# Mutating a nanobody against a Halobacteriales universal stress protein

The starting design was a nanobody (VHH) modelled with its CDR3 loop lying along the last strand of its target, a universal stress protein from Halobacteriales. All structures and changes in binding described here were predicted, not measured.

Target sequence: MKLLVGIDRSNRTKAVLETAIERATAMGDEITVAVVETDNGPPTDLLEQEVREFFSERSVDVSIRSLTGHAGSQLVELAEREEFDRVIIDGGRRSPLGKIQLADIAEFVLLNATMTVTLVR

Starting nanobody: QVQLQESGGGLVQPGGSLRLSCAASGLTFSDYLFGWFRQAPGKEREFVAMILVVDGSTDYADSVKGRFTISRDNGKNTVYLQMDSLKPEDTAVYYCAARLVELSPNTIDIVGNSWGQGTQVTVSS

Residues are numbered sequentially along each chain, not by an antibody scheme. Binder Asn106, Ile108 and Ile110 paired backbone to backbone with target Arg121, Leu119 and Val117, while binder Asp109 formed salt bridges with target Arg23 and Arg86. Binder Leu33, Phe37, Phe47 and Met50 covered a target helix bearing Glu107, Leu110 and Leu111.

## Step 1: Asp55Glu

Asp55, in the binder's CDR2, had no steady contact with the target. Lengthening it to glutamate was predicted to be neutral, and the starting design remained the running best. Glu55 only grazed target Ile100, apparently finding no partner for its charge.

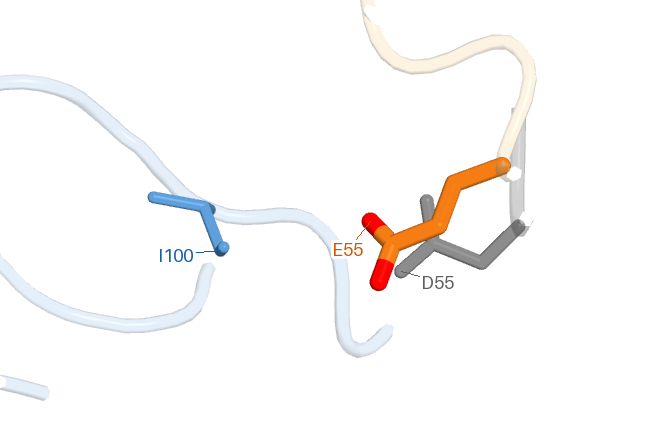
Asp55Glu near target Ile100, with the old side chain in gray, the new one in orange and the target in blue. Only one of the repeated predictions is pictured each time, with dashes for its possible hydrogen bonds; the discussion ignores those that don't recur across predictions.

## Step 2: Asn106Asp and Asp109Leu

In CDR3, Asn106 paired with the backbone of target Arg121, while Asp109 bridged target Arg23 and Arg86 and hydrogen-bonded to Thr118. The double mutant scored far below the running best and was discarded. It could not be placed confidently on the target. Leucine cannot form salt bridges, a plausible cause, although this step did not separate the mutations.

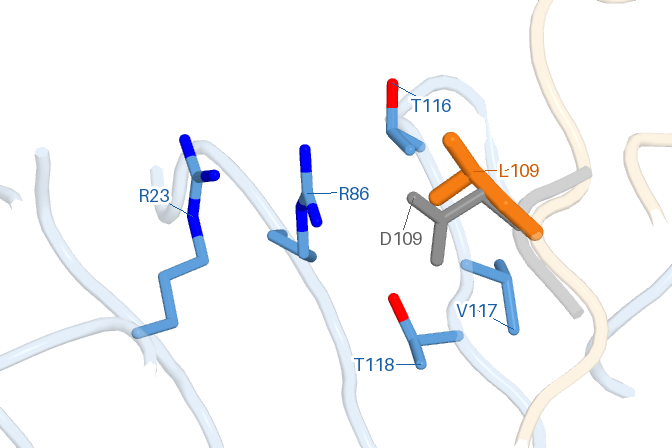
Asp109Leu with target Arg23, Arg86 and Thr118.

## Step 3: Asp59Leu and Ile108Gln

CDR2 Asp59 lay near the like charge of target Glu107, and CDR3 Ile108 rested against target Pro96 and Arg121. Together the mutations were predicted to be deleterious, and neither was kept. Leu59 packed against Glu107, Gln108 kept its backbone pairing and hydrogen-bonded to Arg121, and binder Ser57 met target Ile100. Losing the isoleucine's packing may have outweighed any relief of charge repulsion.

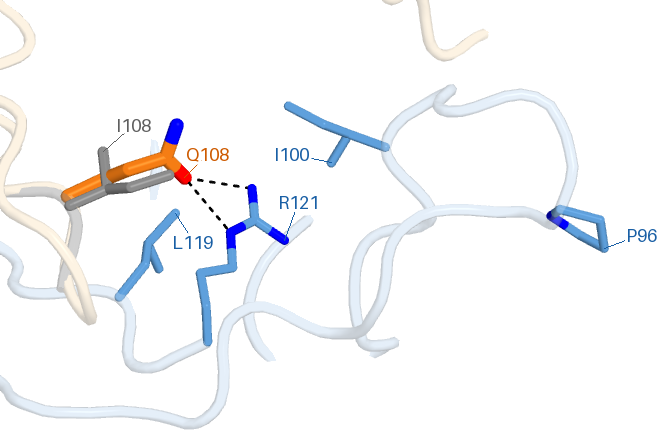
Ile108Gln among target Pro96, Leu119 and Arg121.

## Step 4: Asn106Asp and Asn113Arg

Asn106 held target Arg121 through its backbone, whereas Asn113, later in CDR3, only brushed target Ala113 and Thr114. This variant scored above the starting design and became the running best. Asp106 kept the same pairing, Arg113 hydrogen-bonded to the backbone of target Leu111 and Ala113, and binder Asp59 settled against target Glu107. Arginine's reach probably helped, since the end of a helix exposes carbonyl oxygens to hydrogen-bond donors.

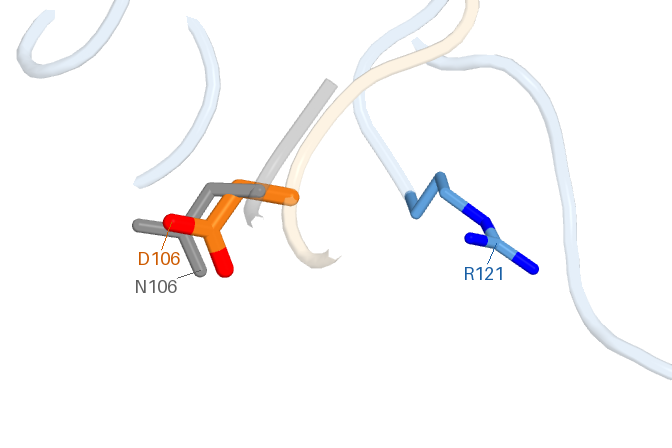
Asn106Asp beside target Arg121.

## Step 5: Leu33Ser and Asp109Leu

CDR1 Leu33 leaned on target Leu110, and Asp109 still engaged target Arg23 and Arg86. The pair was predicted to be strongly deleterious and was dropped. No reliable binding arrangement emerged. Asp109Leu was shared with step 2, which pointed to the lost salt bridges, though the small, polar serine may have added a cost.

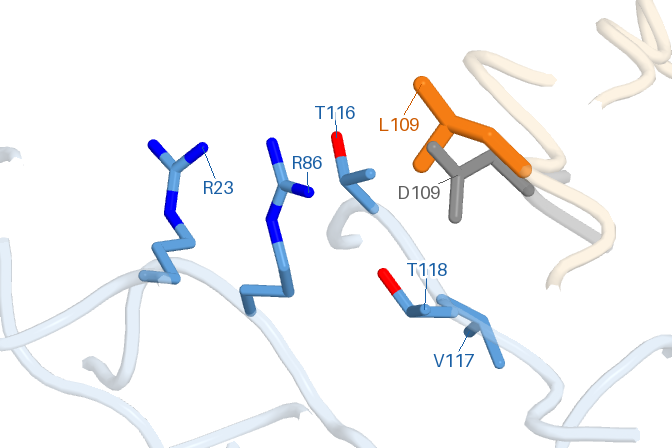
Asp109Leu facing target Arg23, Arg86 and Thr118.

## Step 6: Arg99Phe

In the running best, CDR3 Arg99 hydrogen-bonded to the backbone of target Leu110, Ala113 and Met115. Phenylalanine here was predicted to be beneficial and was carried forward. Its ring packed against target Leu110, binder Arg45 and Trp115 gained contact with target Leu111, and binder Ile110 reached target Leu119. Binder Leu33, Phe47 and Asp59 lost packing against target Leu110, Leu111 and Glu107, respectively. Nonpolar cover for the helix's leucines seemed to be worth more than the arginine's hydrogen bonds.

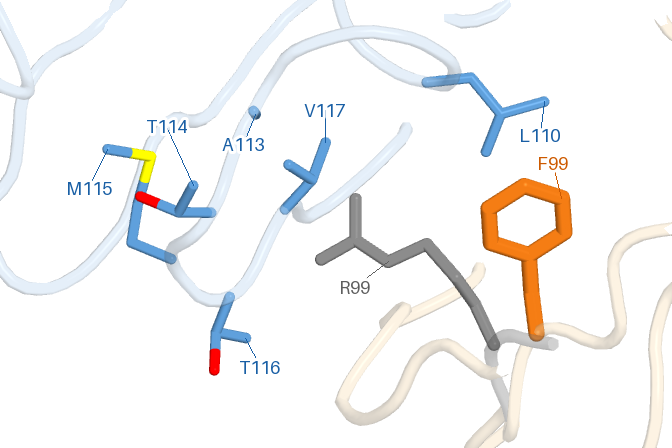
Arg99Phe with target Leu110, Ala113 and Met115.

## Step 7: Asp55Glu and Val111Ile

Binder Asp55 still lacked a steady partner, and CDR3 Val111 made only glancing contact with target Thr116. The combination scored above the running best and replaced it. Glu55 formed salt bridges with target Arg94 and Arg121, while Ile111 remained peripheral. Binder Thr58 paired with the backbone of target Ile100, and binder Phe37 and Phe47 met target Leu110 and Leu102, respectively.

The salt bridges offered a likely explanation, yet Asp55Glu alone had been neutral in step 1. Any benefit from it may have depended on Ile111 or on the mutations adopted in between.

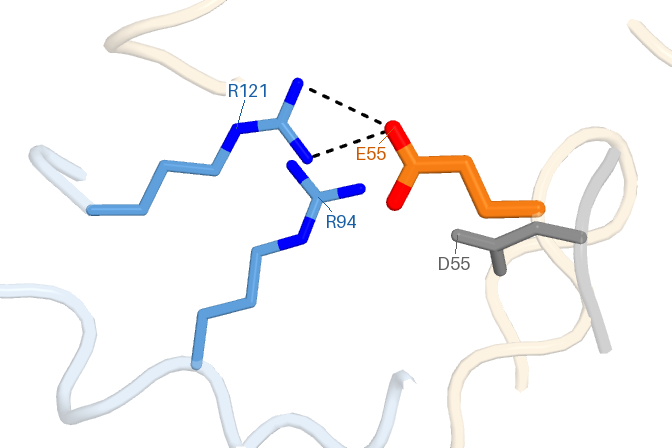
Asp55Glu with target Arg94 and Arg121.

## Step 8: Asp106Asn

Binder Asp106 paired with the main chain of target Arg121. Restoring asparagine left the prediction about level, so Asp106 stayed. Asn106 made the same backbone bond, which needs no side-chain charge. This suggested that Arg113 had supplied the gain in step 4.

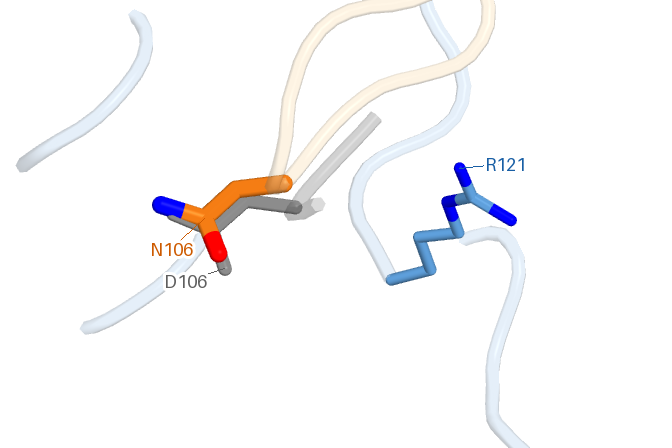
Asp106Asn next to target Arg121.

## Step 9: Ser104Ala and Asp109Gly

CDR3 Ser104 made a backbone hydrogen bond to target Arg121, and Asp109 contacted target Arg23, Arg86 and Thr118. Trimming both was predicted to be deleterious, and the running best stood. Ala104 and Gly109 retained only faint contacts, although binder Leu52 gained packing against target Ile100. The missing salt bridges were again a likely cost, inseparable here from the lost bond at position 104.

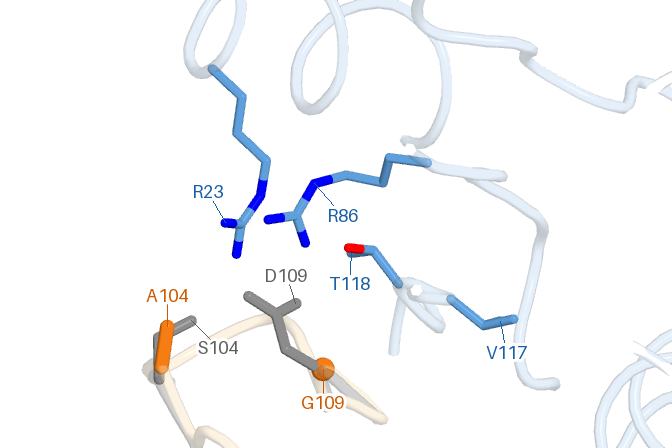
Asp109Gly and Ser104Ala, with target Arg23, Arg86 and Thr118.

## Step 10: Phe99Asn and Asp109Arg

Binder Phe99 covered target Leu110, while Asp109 balanced the charge of target Arg23 and Arg86. Scoring far below the running best, this variant was set aside. Asn99 had no steady contact, and Arg109 lay against target Thr116, close to the positive Arg86. Lost nonpolar packing and new repulsion probably both contributed.

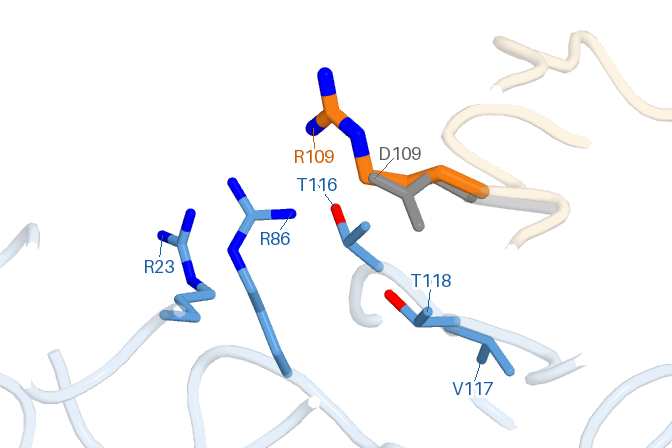
Asp109Arg with target Arg23, Arg86 and Thr116.

## Step 11: Ser57Arg

CDR2 Ser57 hydrogen-bonded to the backbone of target Gly98 and touched Ile100. The mutation was predicted to be neutral and was not adopted. Arg57 preserved both contacts and packed against target Arg94, but brought like charges together, and binder Glu55 lost its bridge to Arg94. The gains and losses may have cancelled.

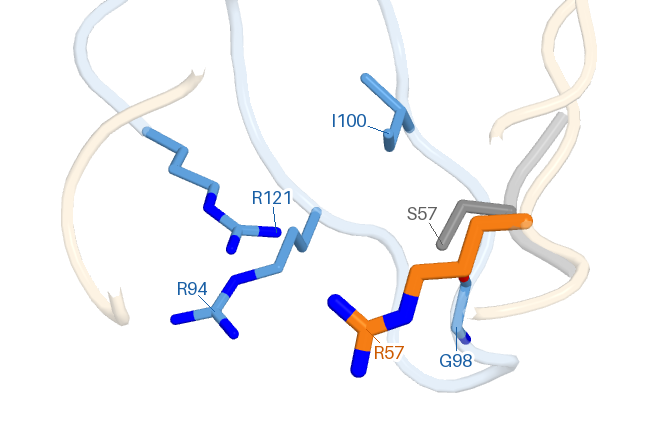
Ser57Arg among target Arg94, Gly98 and Ile100.

## Step 12: Phe99Tyr and Asp109Tyr

Tyrosines replaced binder Phe99, which sat on target Leu110, and Asp109, the partner of target Arg23 and Arg86. The predicted effect was strongly deleterious, so both were dropped. Tyr99 kept its packing and added a hydrogen bond to the Leu110 backbone. Tyr109 hydrogen-bonded to Arg23 and lay against it and target Thr118. These contacts apparently could not replace the salt bridges, though burying a hydroxyl at position 99 may also have hurt.

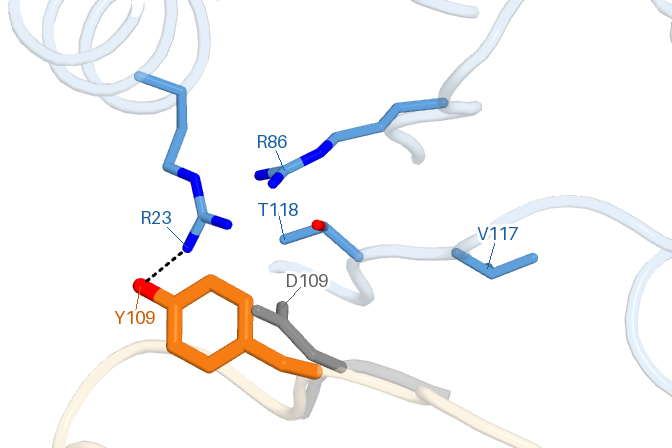
Asp109Tyr with target Arg23, Arg86 and Thr118.

## Step 13: Leu33Trp and Ile111Val

Binder Leu33 now only skimmed target Leu110, as binder Ile111 did target Thr116. This pair scored below the running best and was not kept. Trp33 reached target Leu102 and Leu119, and Val111 stayed marginal. Binder Phe37 lost its packing with target Leu110, as did Arg113 with target Thr114. The bulky indole may have displaced its neighbours, or Ile111 may have mattered in a way the contacts did not show.

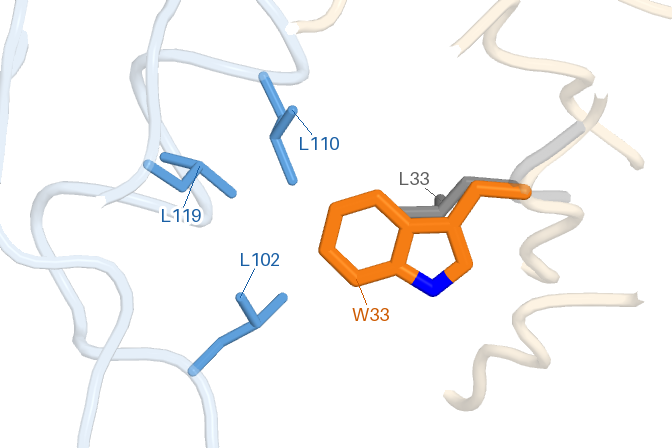
Leu33Trp with target Leu102, Leu110 and Leu119.

## Step 14: Leu52Phe and Asp106Asn

CDR2 Leu52 lightly touched target Ile100 and Arg121, and Asp106 paired with the Arg121 backbone. The variant fell far below the running best and was rejected. Asn106 kept its pairing, and Phe52 packed against Ile100. However, binder Ser57 and Thr58 lost their hold on Ile100, and Phe37 left target Leu110. Because Asp106Asn alone had been neutral, Leu52Phe was the likely cause, perhaps by wedging CDR2 away from the target strand.

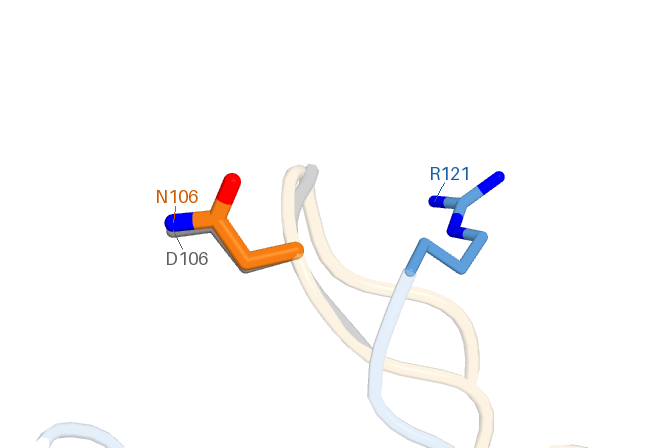
Asp106Asn alongside target Arg121.

## Step 15: Asp59Gly and Ile110Tyr

Binder Asp59, though still near target Glu107, lay against Ile100, Gln101 and Leu102 and hydrogen-bonded to the Leu102 backbone. Binder Ile110 packed against target Leu110 and Val117. These mutations were predicted to be deleterious together and were not retained.

Gly59 scarcely reached Ile100. Tyr110 kept its backbone pairing and its contact with Leu110 but packed against target Leu119 instead of Val117. Despite some new contacts elsewhere, binder Phe37 and Phe99 both came away from Leu110. Lost CDR2 contacts and crowding by the tyrosine were both plausible causes.

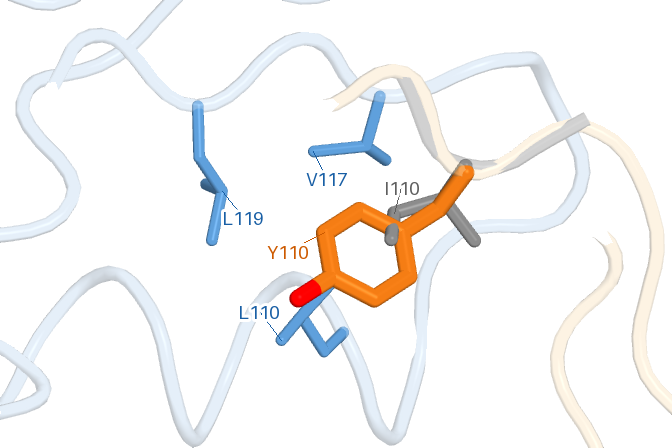
Ile110Tyr with target Leu110, Val117 and Leu119.

## The final design

The best design was that of step 7, carrying Asp55Glu, Arg99Phe, Asn106Asp, Val111Ile and Asn113Arg. It scored far above the start, and its interface was predicted with confidence.

Final nanobody: QVQLQESGGGLVQPGGSLRLSCAASGLTFSDYLFGWFRQAPGKEREFVAMILVVEGSTDYADSVKGRFTISRDNGKNTVYLQMDSLKPEDTAVYYCAAFLVELSPDTIDIIGRSWGQGTQVTVSS

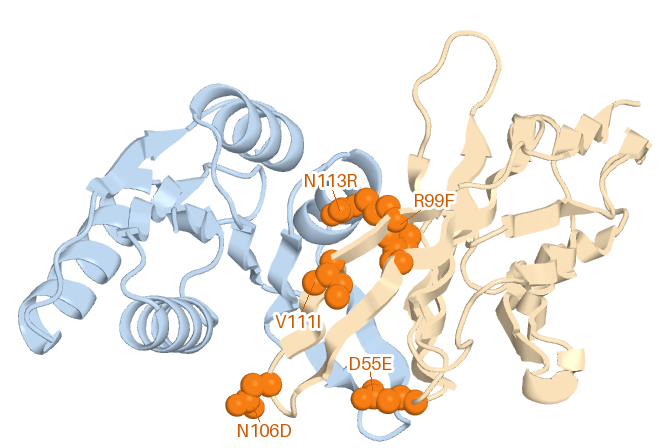
The final complex, with the target in pale blue, the binder in pale orange and the mutated side chains as orange spheres.

## What this target wants from a binder

The predictions favored a CDR3 paired with the target's last strand through binder positions 106, 108 and 110, with aspartate at 109 facing target Arg23 and Arg86. Every variant lacking Asp109 scored lower, although each carried a second mutation. Position 106 accepted aspartate or asparagine. Isoleucine appeared preferable to glutamine at 108 and tyrosine at 110, again judging from paired mutations.

Over target Leu110 and Leu111, the predictions favored nonpolar cover from binder Phe99, Phe37 and Trp115, with Arg113 hydrogen-bonding to the backbone just beyond the helix. In CDR2, the preferred arrangement placed Glu55 by target Arg94 and Arg121, and Ser57, Thr58 and Asp59 along target Gly98 to Leu102.

The changes to avoid were a neutral or positive residue at binder position 109, phenylalanine at 52 and, less certainly, tryptophan at 33. Larger side chains often gained contacts of their own while their neighbours lost theirs.